Target, a sortilin N-terminal domain-containing protein from unclassified Candidatus Tectomicrobia: MYAAMLQGLFRSGDGGRTWTSLSPELKDLASVAVNPKRPEEIFVSTTEGAIYQSLDGGKSWKKQNKARN

Starting antibody Fv: VH: QVQLVQSGAEVKKPGASVKVSCKASGYTFTDYDMHWVRQAPGQGLEWMGTIDPDDGTTNYAQKFQGRVSMTRDTSTSTVYMELSSLRYEDTAVYYCAREEDYYDDSGNILGPWLIYYWGQGTLVTVSS VL: QSVLTQPASVSGSPGQSITISCTGTSSDVGDFPFRSWYQQHPGKAPKLMIYEDSNRPSGVSSRFSGSKSGNTASLTISGLQAEDEADYYCFSPAAVNNAVFGGGTKLTVL

The two are predicted to dock like this:
């Protein structure tokens, strides 16, 4: 379970009871989407409309304005 | 056949700018990001940044922020890298290189930042 | 200095196996997947040898193998040949909108 916030991206492994910070260099997040077939694939949006993609479960990110093949 | 053909060698003075071109052929130009990588004489490879040729989105290495500009012309399938305020240490061979698909035909992740096709390189010499 | 650390040089005799290491030296690139390896002969563009830590592109000899354990990736060349004498670079994504090459390793075949 993920939360996209102004402070960054957060993950919960316990149904939202506790949260740990992921990817602390990514700030001002508005949304997060995870591919249910490939949970390593995560997309976030910023409040300014930028889209970032991770293919390694949030360890690294690249700015994209669309999904890549 | 994928080909990346770069513009010819350049000699520039300190403080000038250089614009290197990379013409792509053999694939759908807008489908793949283009990387720029440089190599000073006798030194290692240095990643400079990327451009998405579909919409012009760029990512620059911190070292080059403010001095590098990457652009593209979709009508000629050409990307450009411009480096300004040239210094002696900017003498290098500059490569364009195409990023590959992030997924294989079965949908398995191959990863971001995979580079297979490279241009021939462009020597830029900064000399008084 | 690169955040991916490689030995500056390695050497081996024909027929030997050698291993080149590539270690992440900061939290930004430490245990990241998707390490790749490039071979470069003098005057030539780099050539992709290994991607996604251990996969070989079509046409790359099975003498080249890659592995990764924690924040260290390894390129192993078995049955060393004179043509393997080249520079080798590891490459990794970094935390946000960034990627880095290792400093490079010069392989000498004696």
């Amino acid at each position: 379970m993920y939360a996209a916030m102004l402070q960054g991206l957060f993950r919960s492994g316990d149904g939202g009871r506790t949260w740990t910070s992921l990817s602390p260099e990514l700030k001002d997040l508005a949304s997060v989407a995870v591919n249910p077939k490939r949970p390593e694939e995560i997309f976030v949006s910023t409040t300014e409309g930028a889209i970032y993609q991770s293919l390694d479960g949030g360890k690294s990110w690249k700015k994209q304005n669309k999904a890549r093949n | 056949q994928v080909q990346l053909v770069q513009s010819g060698a350049e000699v520039k003075k300190p403080g000038a700018s250089v614009k290197v071109s990379c013409k792509a052929s053999g694939y759908t130009f807008t489908d793949y990001d283009m990387h720029w990588v440089r190599q000073a004489p006798g030194q290692g490879l240095e990643w400079m940044g990327t451009i998405d040729p579909d919409d012009g989105t760029t990512n620059y290495a911190q070292k080059f922020q403010g001095r590098v500009s990457m652009t593209r012309d979709t009508s000629t399938s050409t990307v450009y890298m411009e480096l300004s305020s040239l210094r002696y240490e900017d003498t290098a061979v500059y490569y364009c290189a195409r990023e590959e698909d992030y997924y294989d035909d079965s949908g398995n992740i191959l990863g971001p930042w995979l580079i297979y096709y490279w241009g021939q390189g462009t020597l830029v010499t900064v000399s008084s | 200095q690169s955040v991916l650390t490689q030995p500056a040089s390695v050497s081996g005799s024909p027929g030997q196996s050698i291993t080149i290491s590539c270690t992440g030296t900061s939290s930004d690139v430490g245990d990241f997947p998707f390490r790749s390896w490039y071979q470069q002969h003098p005057g030539k563009a780099p050539k992709l040898m290994i991607y996604e830590d251990s996969n070989r592109p079509s046409g790359v000899s099975s003498r080249f193998s890659g592995s990764k354990s924690g924040n260290t990736a390894s390129l192993t060349i078995s049955g060393l040949q004179a043509e393997d004498e080249a520079d080798y670079y590891c490459f990794s994504p970094a935390a946000v909108n960034n990627a880095v090459f290792g400093g490079g390793t010069k392989l000498t075949v004696l």

The site is mostly loop. It centers on the target's lysine-rich stretch from K59 to R68, with L55, Y52 and the charged R38 and E40 nearby. Numbering is sequential along each chain rather than by an antibody scheme. Every structure and effect here is predicted, and none rests on binding measurements.

## Variant 1

With heavy-chain T50I and E100D and light-chain F34K, predicted affinity rises. Light-chain K34 keeps the phenylalanine's contact with target L55, gives up D56 and sits near the like-charged R38. Heavy-chain I50 only grazes target K62, as threonine did, and D100 brushes R68.

The pose shifts: heavy-chain T30 and D33 gain hydrogen bonds to target N65, while salt bridges to K66 and R68 disappear. No change can be credited alone, and all three carry forward.

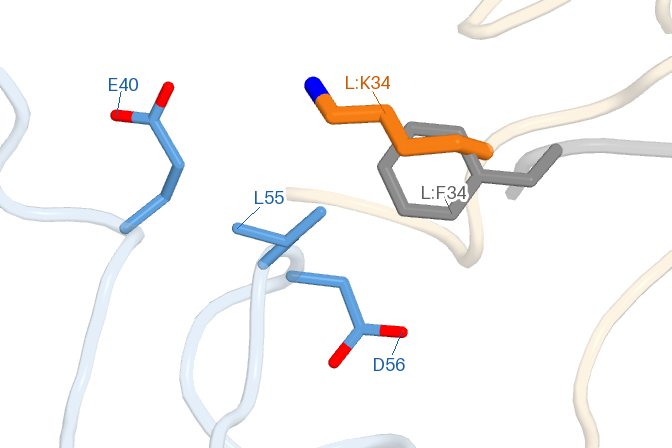
Light-chain F34K beside target E40, L55 and D56, with the old side chain gray, the new one orange and target residues blue. In every panel, a dashed line is a polar contact in that particular model; the text follows the consensus of the predictions, so the two can differ.

## Variant 2

Heavy-chain D54Y is expected to enhance affinity. The aspartate touched target A67, whereas tyrosine lies against both K66 and A67, and heavy-chain D52 gains a hydrogen bond to the K66 backbone. A broad ring probably covers the lysine's hydrocarbon stem and the alanine better than a short acid can. Y54 joins the running best.

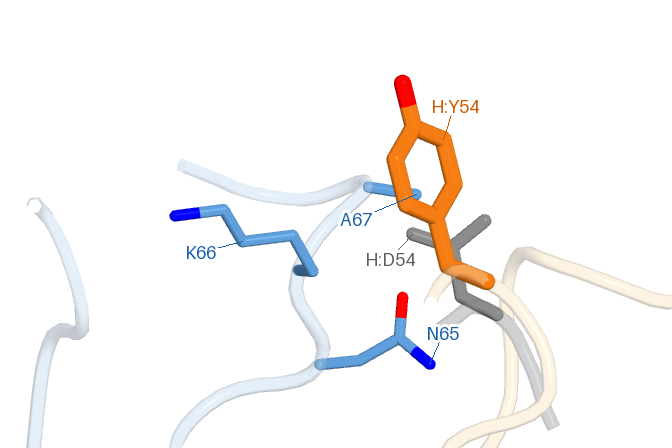
Heavy-chain D54Y with target N65, K66 and A67.

## Variant 3

Combining heavy-chain Y54D and W113I with light-chain P93V has a strongly negative predicted effect. The antibody cannot be placed reliably. The changes undo the previous gain, remove the tryptophan against target K62 and replace the proline against S60, so the cause may be shared.

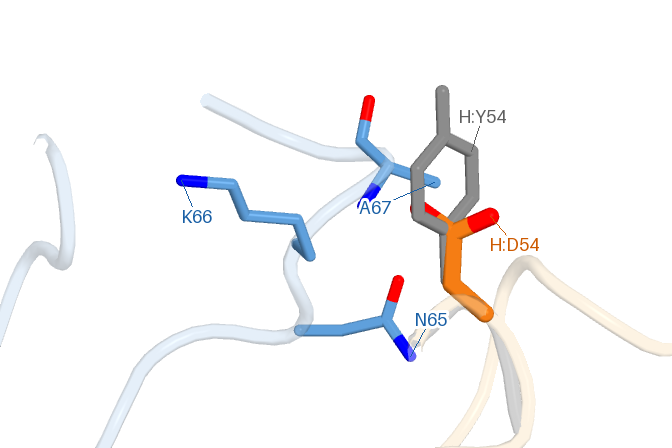
Heavy-chain Y54D, laid onto the earlier pose, with target N65, K66 and A67.

## Variant 4

Heavy-chain P112K with light-chain S27D leaves predicted binding essentially unchanged. Heavy-chain K112 retains the proline's contacts with target Q53 and L55 but loses K62. Light-chain D27 turns a hydrogen bond to target K59 into a salt bridge. Gains and losses may cancel, and neither change is kept.

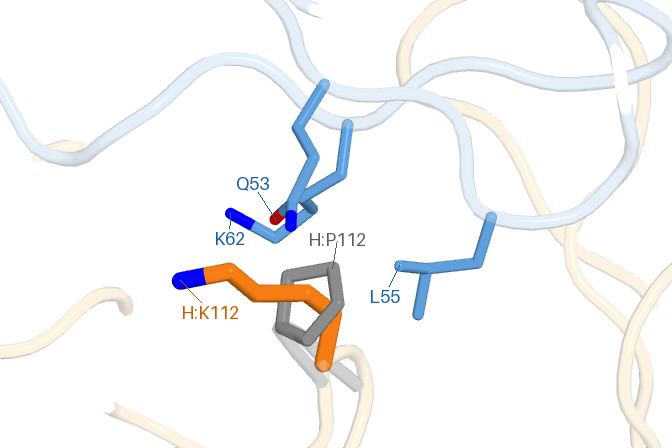
Heavy-chain P112K with target Q53, L55 and K62.

## Variant 5

After heavy-chain D31W and D55Q, predicted affinity falls sharply. No dependable pose emerges. In the running best, heavy-chain D31 bonds to target R68 through its backbone, and D55 forms a salt bridge with K63. Removing two acids facing a basic surface is a plausible cause, as is the tryptophan's bulk.

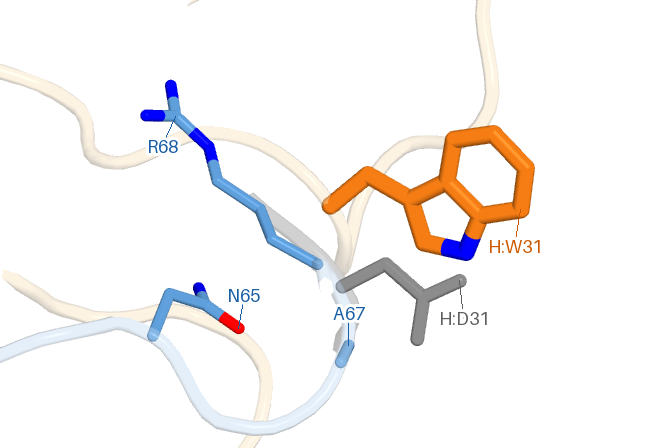
Heavy-chain D31W with target N65, A67 and R68.

## Variant 6

The variant with heavy-chain Y32G and I50W is predicted to bind better. Where isoleucine hardly reached target K62, tryptophan rests against both K62 and K63. Glycine gives up the tyrosine's contact with target R68, while neighboring heavy-chain D33 settles against N65. An indole suits lysine stems and may explain the gain, though the changes are not tested separately. Both enter the running best.

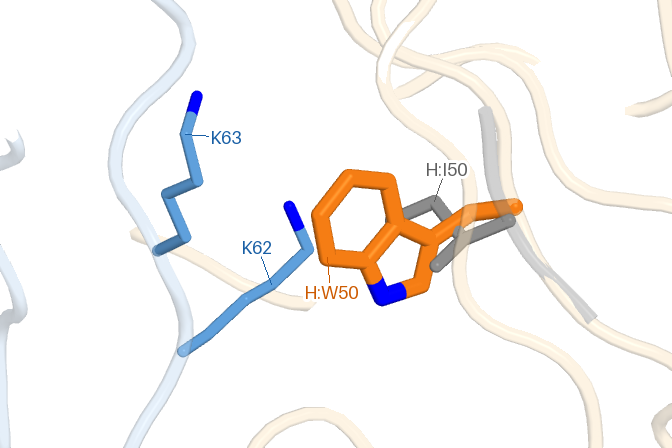
Heavy-chain I50W with target K62 and K63.

## Variant 7

Heavy-chain Y54D and P112G, together with light-chain P93A, are expected to reduce affinity greatly. The antibody adopts a different pose, in which heavy-chain D54 has no lasting contact. Glycine only skims target Q53 and Q64, where proline leaned on Q53, L55 and K62, and the light-chain alanine just reaches L55. Losing two prolines may also loosen the loops.

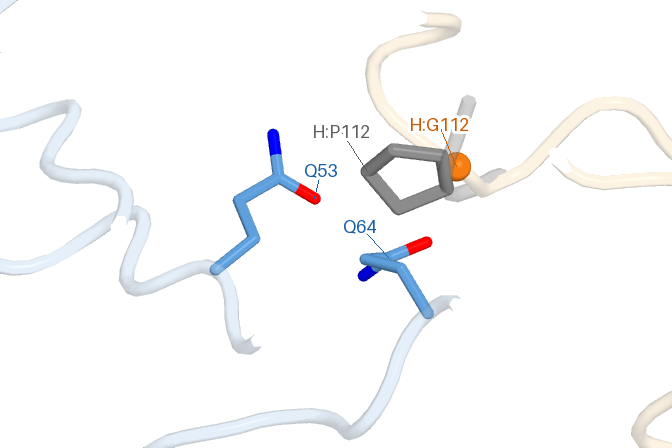
Heavy-chain P112G, with the old binder laid onto the new pose, beside target Q53 and Q64.

## Variant 8

Predicted binding is much reduced by heavy-chain G32Q and W50Y with light-chain A95E. The glutamine remains marginal at target N65, and the glutamate preserves the backbone bond to W61. Heavy-chain Y50 touches target K62 but not K63, which also loses heavy-chain D52 and T57. This suggests, without isolating it, that the larger ring helps organize the contacts around K63.

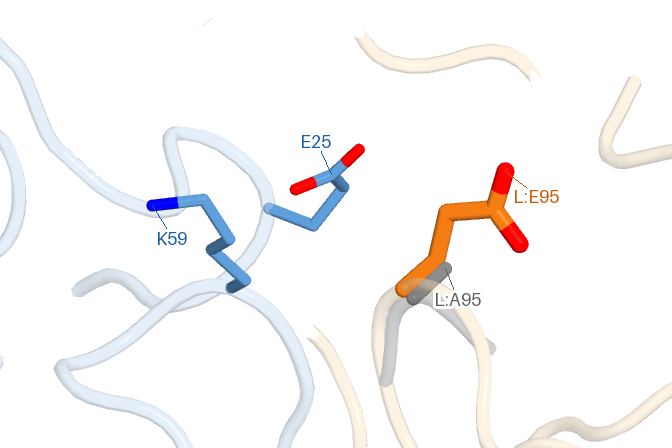
Light-chain A95E with target E25 and K59.

## Variant 9

For light-chain D31R and K34Y, the predicted effect is strongly negative. The complex has no trustworthy arrangement. In the running best, light-chain K34 forms a salt bridge with target E40, which tyrosine cannot make. Arginine replaces an acid resting on target D56, and either change could be responsible.

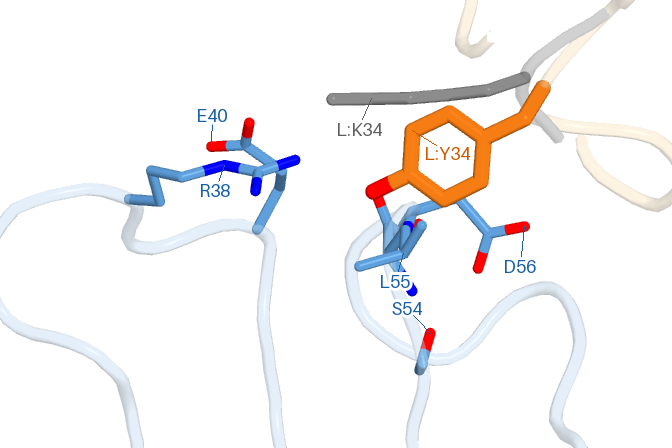
Light-chain K34Y, laid onto the earlier pose, with target R38, E40, S54, L55 and D56.

## Variant 10

Heavy-chain D33A alone makes predicted affinity fall steeply. No reliable pose remains. The aspartate forms a salt bridge with target K62 and a hydrogen bond with N65, and alanine can supply neither. This single change marks the carboxylate as a likely anchor.

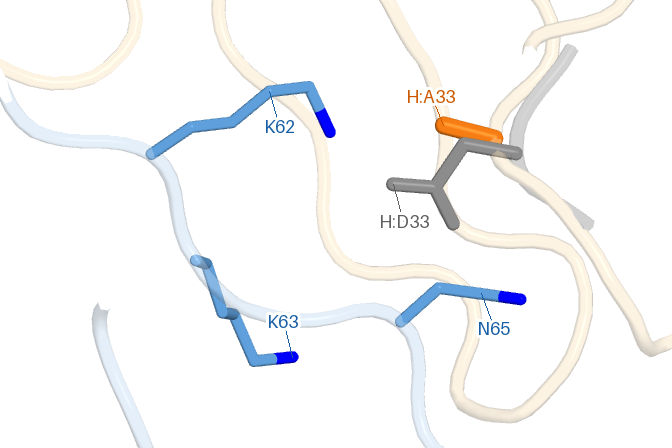
Heavy-chain D33A with target K62, K63 and N65.

## Variant 11

With heavy-chain D52E and I109V, the antibody is predicted to bind far worse. The aspartate linked target K63, N65 and the K66 backbone, but glutamate only brushes N65 and K66. Heavy-chain D33 also loses target N65, and W50 loses K63. Valine gains contacts with target Q53 and Q64 that isoleucine lacked, without rescuing the variant. The longer acid probably misfits a tight polar network despite its identical charge.

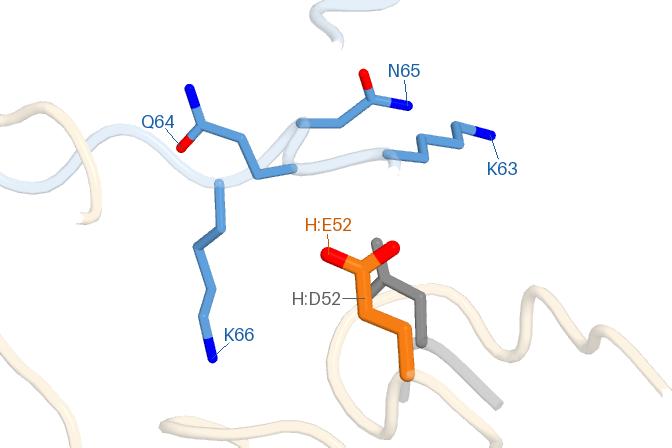
Heavy-chain D52E with target K63, Q64, N65 and K66.

## Variant 12

Heavy-chain G32D and D33S greatly reduce predicted binding. Serine offers target K62 a hydrogen bond in place of the salt bridge and lets go of N65, which the new aspartate scarcely reaches. Heavy-chain D52 and T57 lose their hold on target K63. An acid one position over apparently cannot stand in for heavy-chain D33.

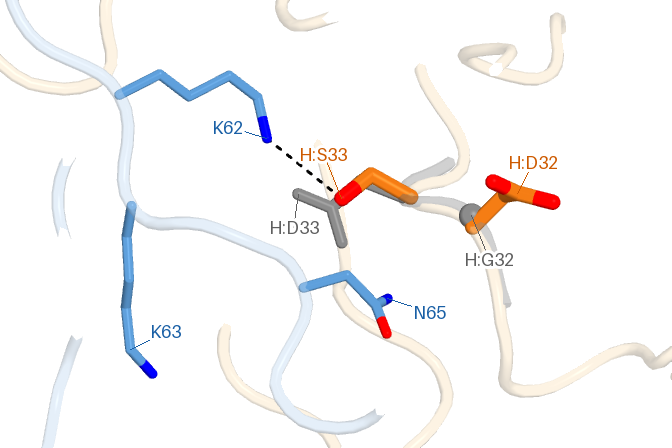
Heavy-chain D33S and G32D with target K62, K63 and N65.

## Variant 13

Predicted affinity falls markedly with heavy-chain Y54F and W113G plus light-chain N97R. The placement is too uncertain to reveal new contacts. Phenylalanine preserves the ring, but glycine strips a large side chain from target K62. Arginine brings positive charge near target lysines, where asparagine bonded to the W61 and K63 backbones. The loss cannot be pinned on the missing hydroxyl.

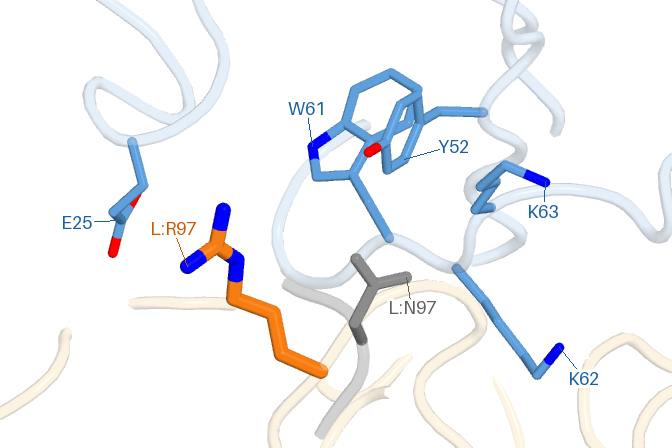
Light-chain N97R, laid onto the earlier pose, with target E25, Y52, W61, K62 and K63.

## Variant 14

Heavy-chain Y54E with light-chain P93E and N97L is predicted to bind much worse. Again no convincing pose forms. The ring against target K66 and A67 is gone, and leucine lacks the amide that bonded to the K63 backbone. Light-chain P93 had little target contact, so any role it plays may be in loop shape.

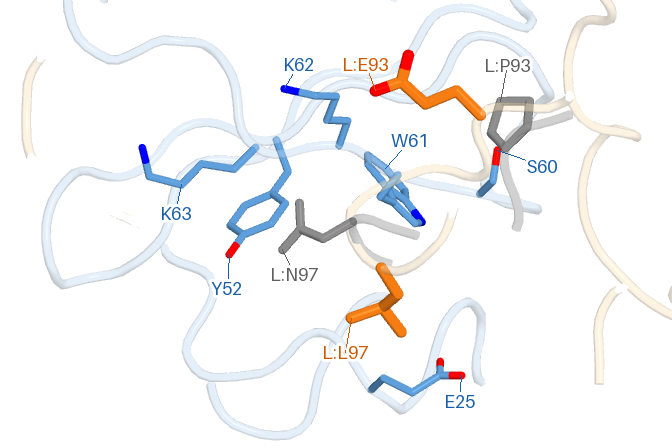
Light-chain N97L and P93E, laid onto the earlier pose, with target E25, Y52, S60, W61, K62 and K63.

## Variant 15

On its own, heavy-chain P112F has a large negative predicted effect. The antibody finds no well-defined position. Proline nestles among target Q53, L55 and K62. Since flexible lysine was tolerated here in an earlier design, a bulky, rigid ring seems a likelier problem than the loss of proline itself.

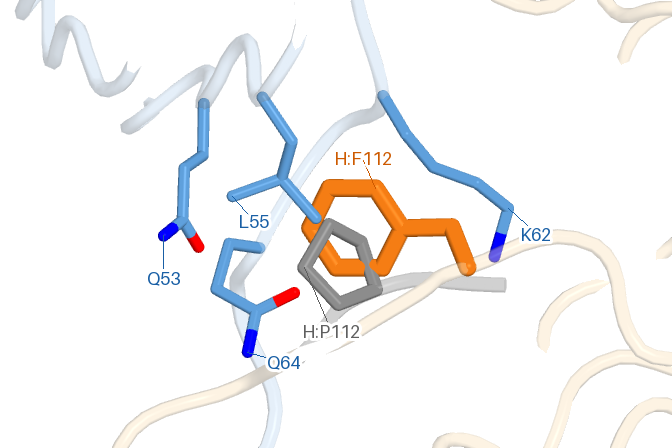
Heavy-chain P112F with target Q53, L55, K62 and Q64.

## The design and its site

The best design overall is variant 6, carrying heavy-chain Y32G, T50W, D54Y and E100D and light-chain F34K. It is predicted to bind far better than the start, with moderate confidence in the modelled interface.

Final sequence: VH: QVQLVQSGAEVKKPGASVKVSCKASGYTFTDGDMHWVRQAPGQGLEWMGWIDPYDGTTNYAQKFQGRVSMTRDTSTSTVYMELSSLRYEDTAVYYCAREDDYYDDSGNILGPWLIYYWGQGTLVTVSS VL: QSVLTQPASVSGSPGQSITISCTGTSSDVGDFPKRSWYQQHPGKAPKLMIYEDSNRPSGVSSRFSGSKSGNTASLTISGLQAEDEADYYCFSPAAVNNAVFGGGTKLTVL

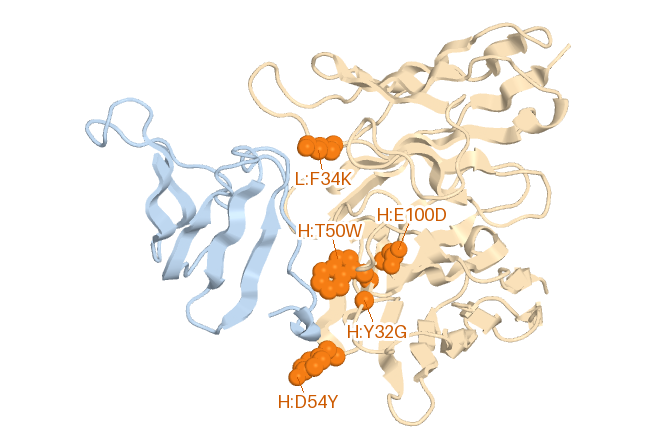
The final complex, with the target pale blue, the binder pale orange and side chains that differ from the start as orange spheres.

The predictions favor short acids and broad aromatics around target K62 to A67. Heavy-chain D33 and D52 pair with target K62 and K63 and share N65, supported by heavy-chain D55 and E99. Heavy-chain W50 and W113 lie along those lysines, and Y54 covers target K66 and A67. The single-change evidence supports heavy-chain D33, Y54 and P112 most directly.

In the modelled complex, light-chain A95 and N97 pair with the backbone of target W61, V96 supplies a hydrophobic contact to L26, Y52 and W61, and K34 meets E40. These are worth preserving, though none is tested alone.

The predictions disfavor neutralizing heavy-chain D33, returning an acid to heavy-chain 54 or placing a bulky ring at heavy-chain 112. From combined changes, they also caution against lengthening heavy-chain D52 or shrinking either tryptophan.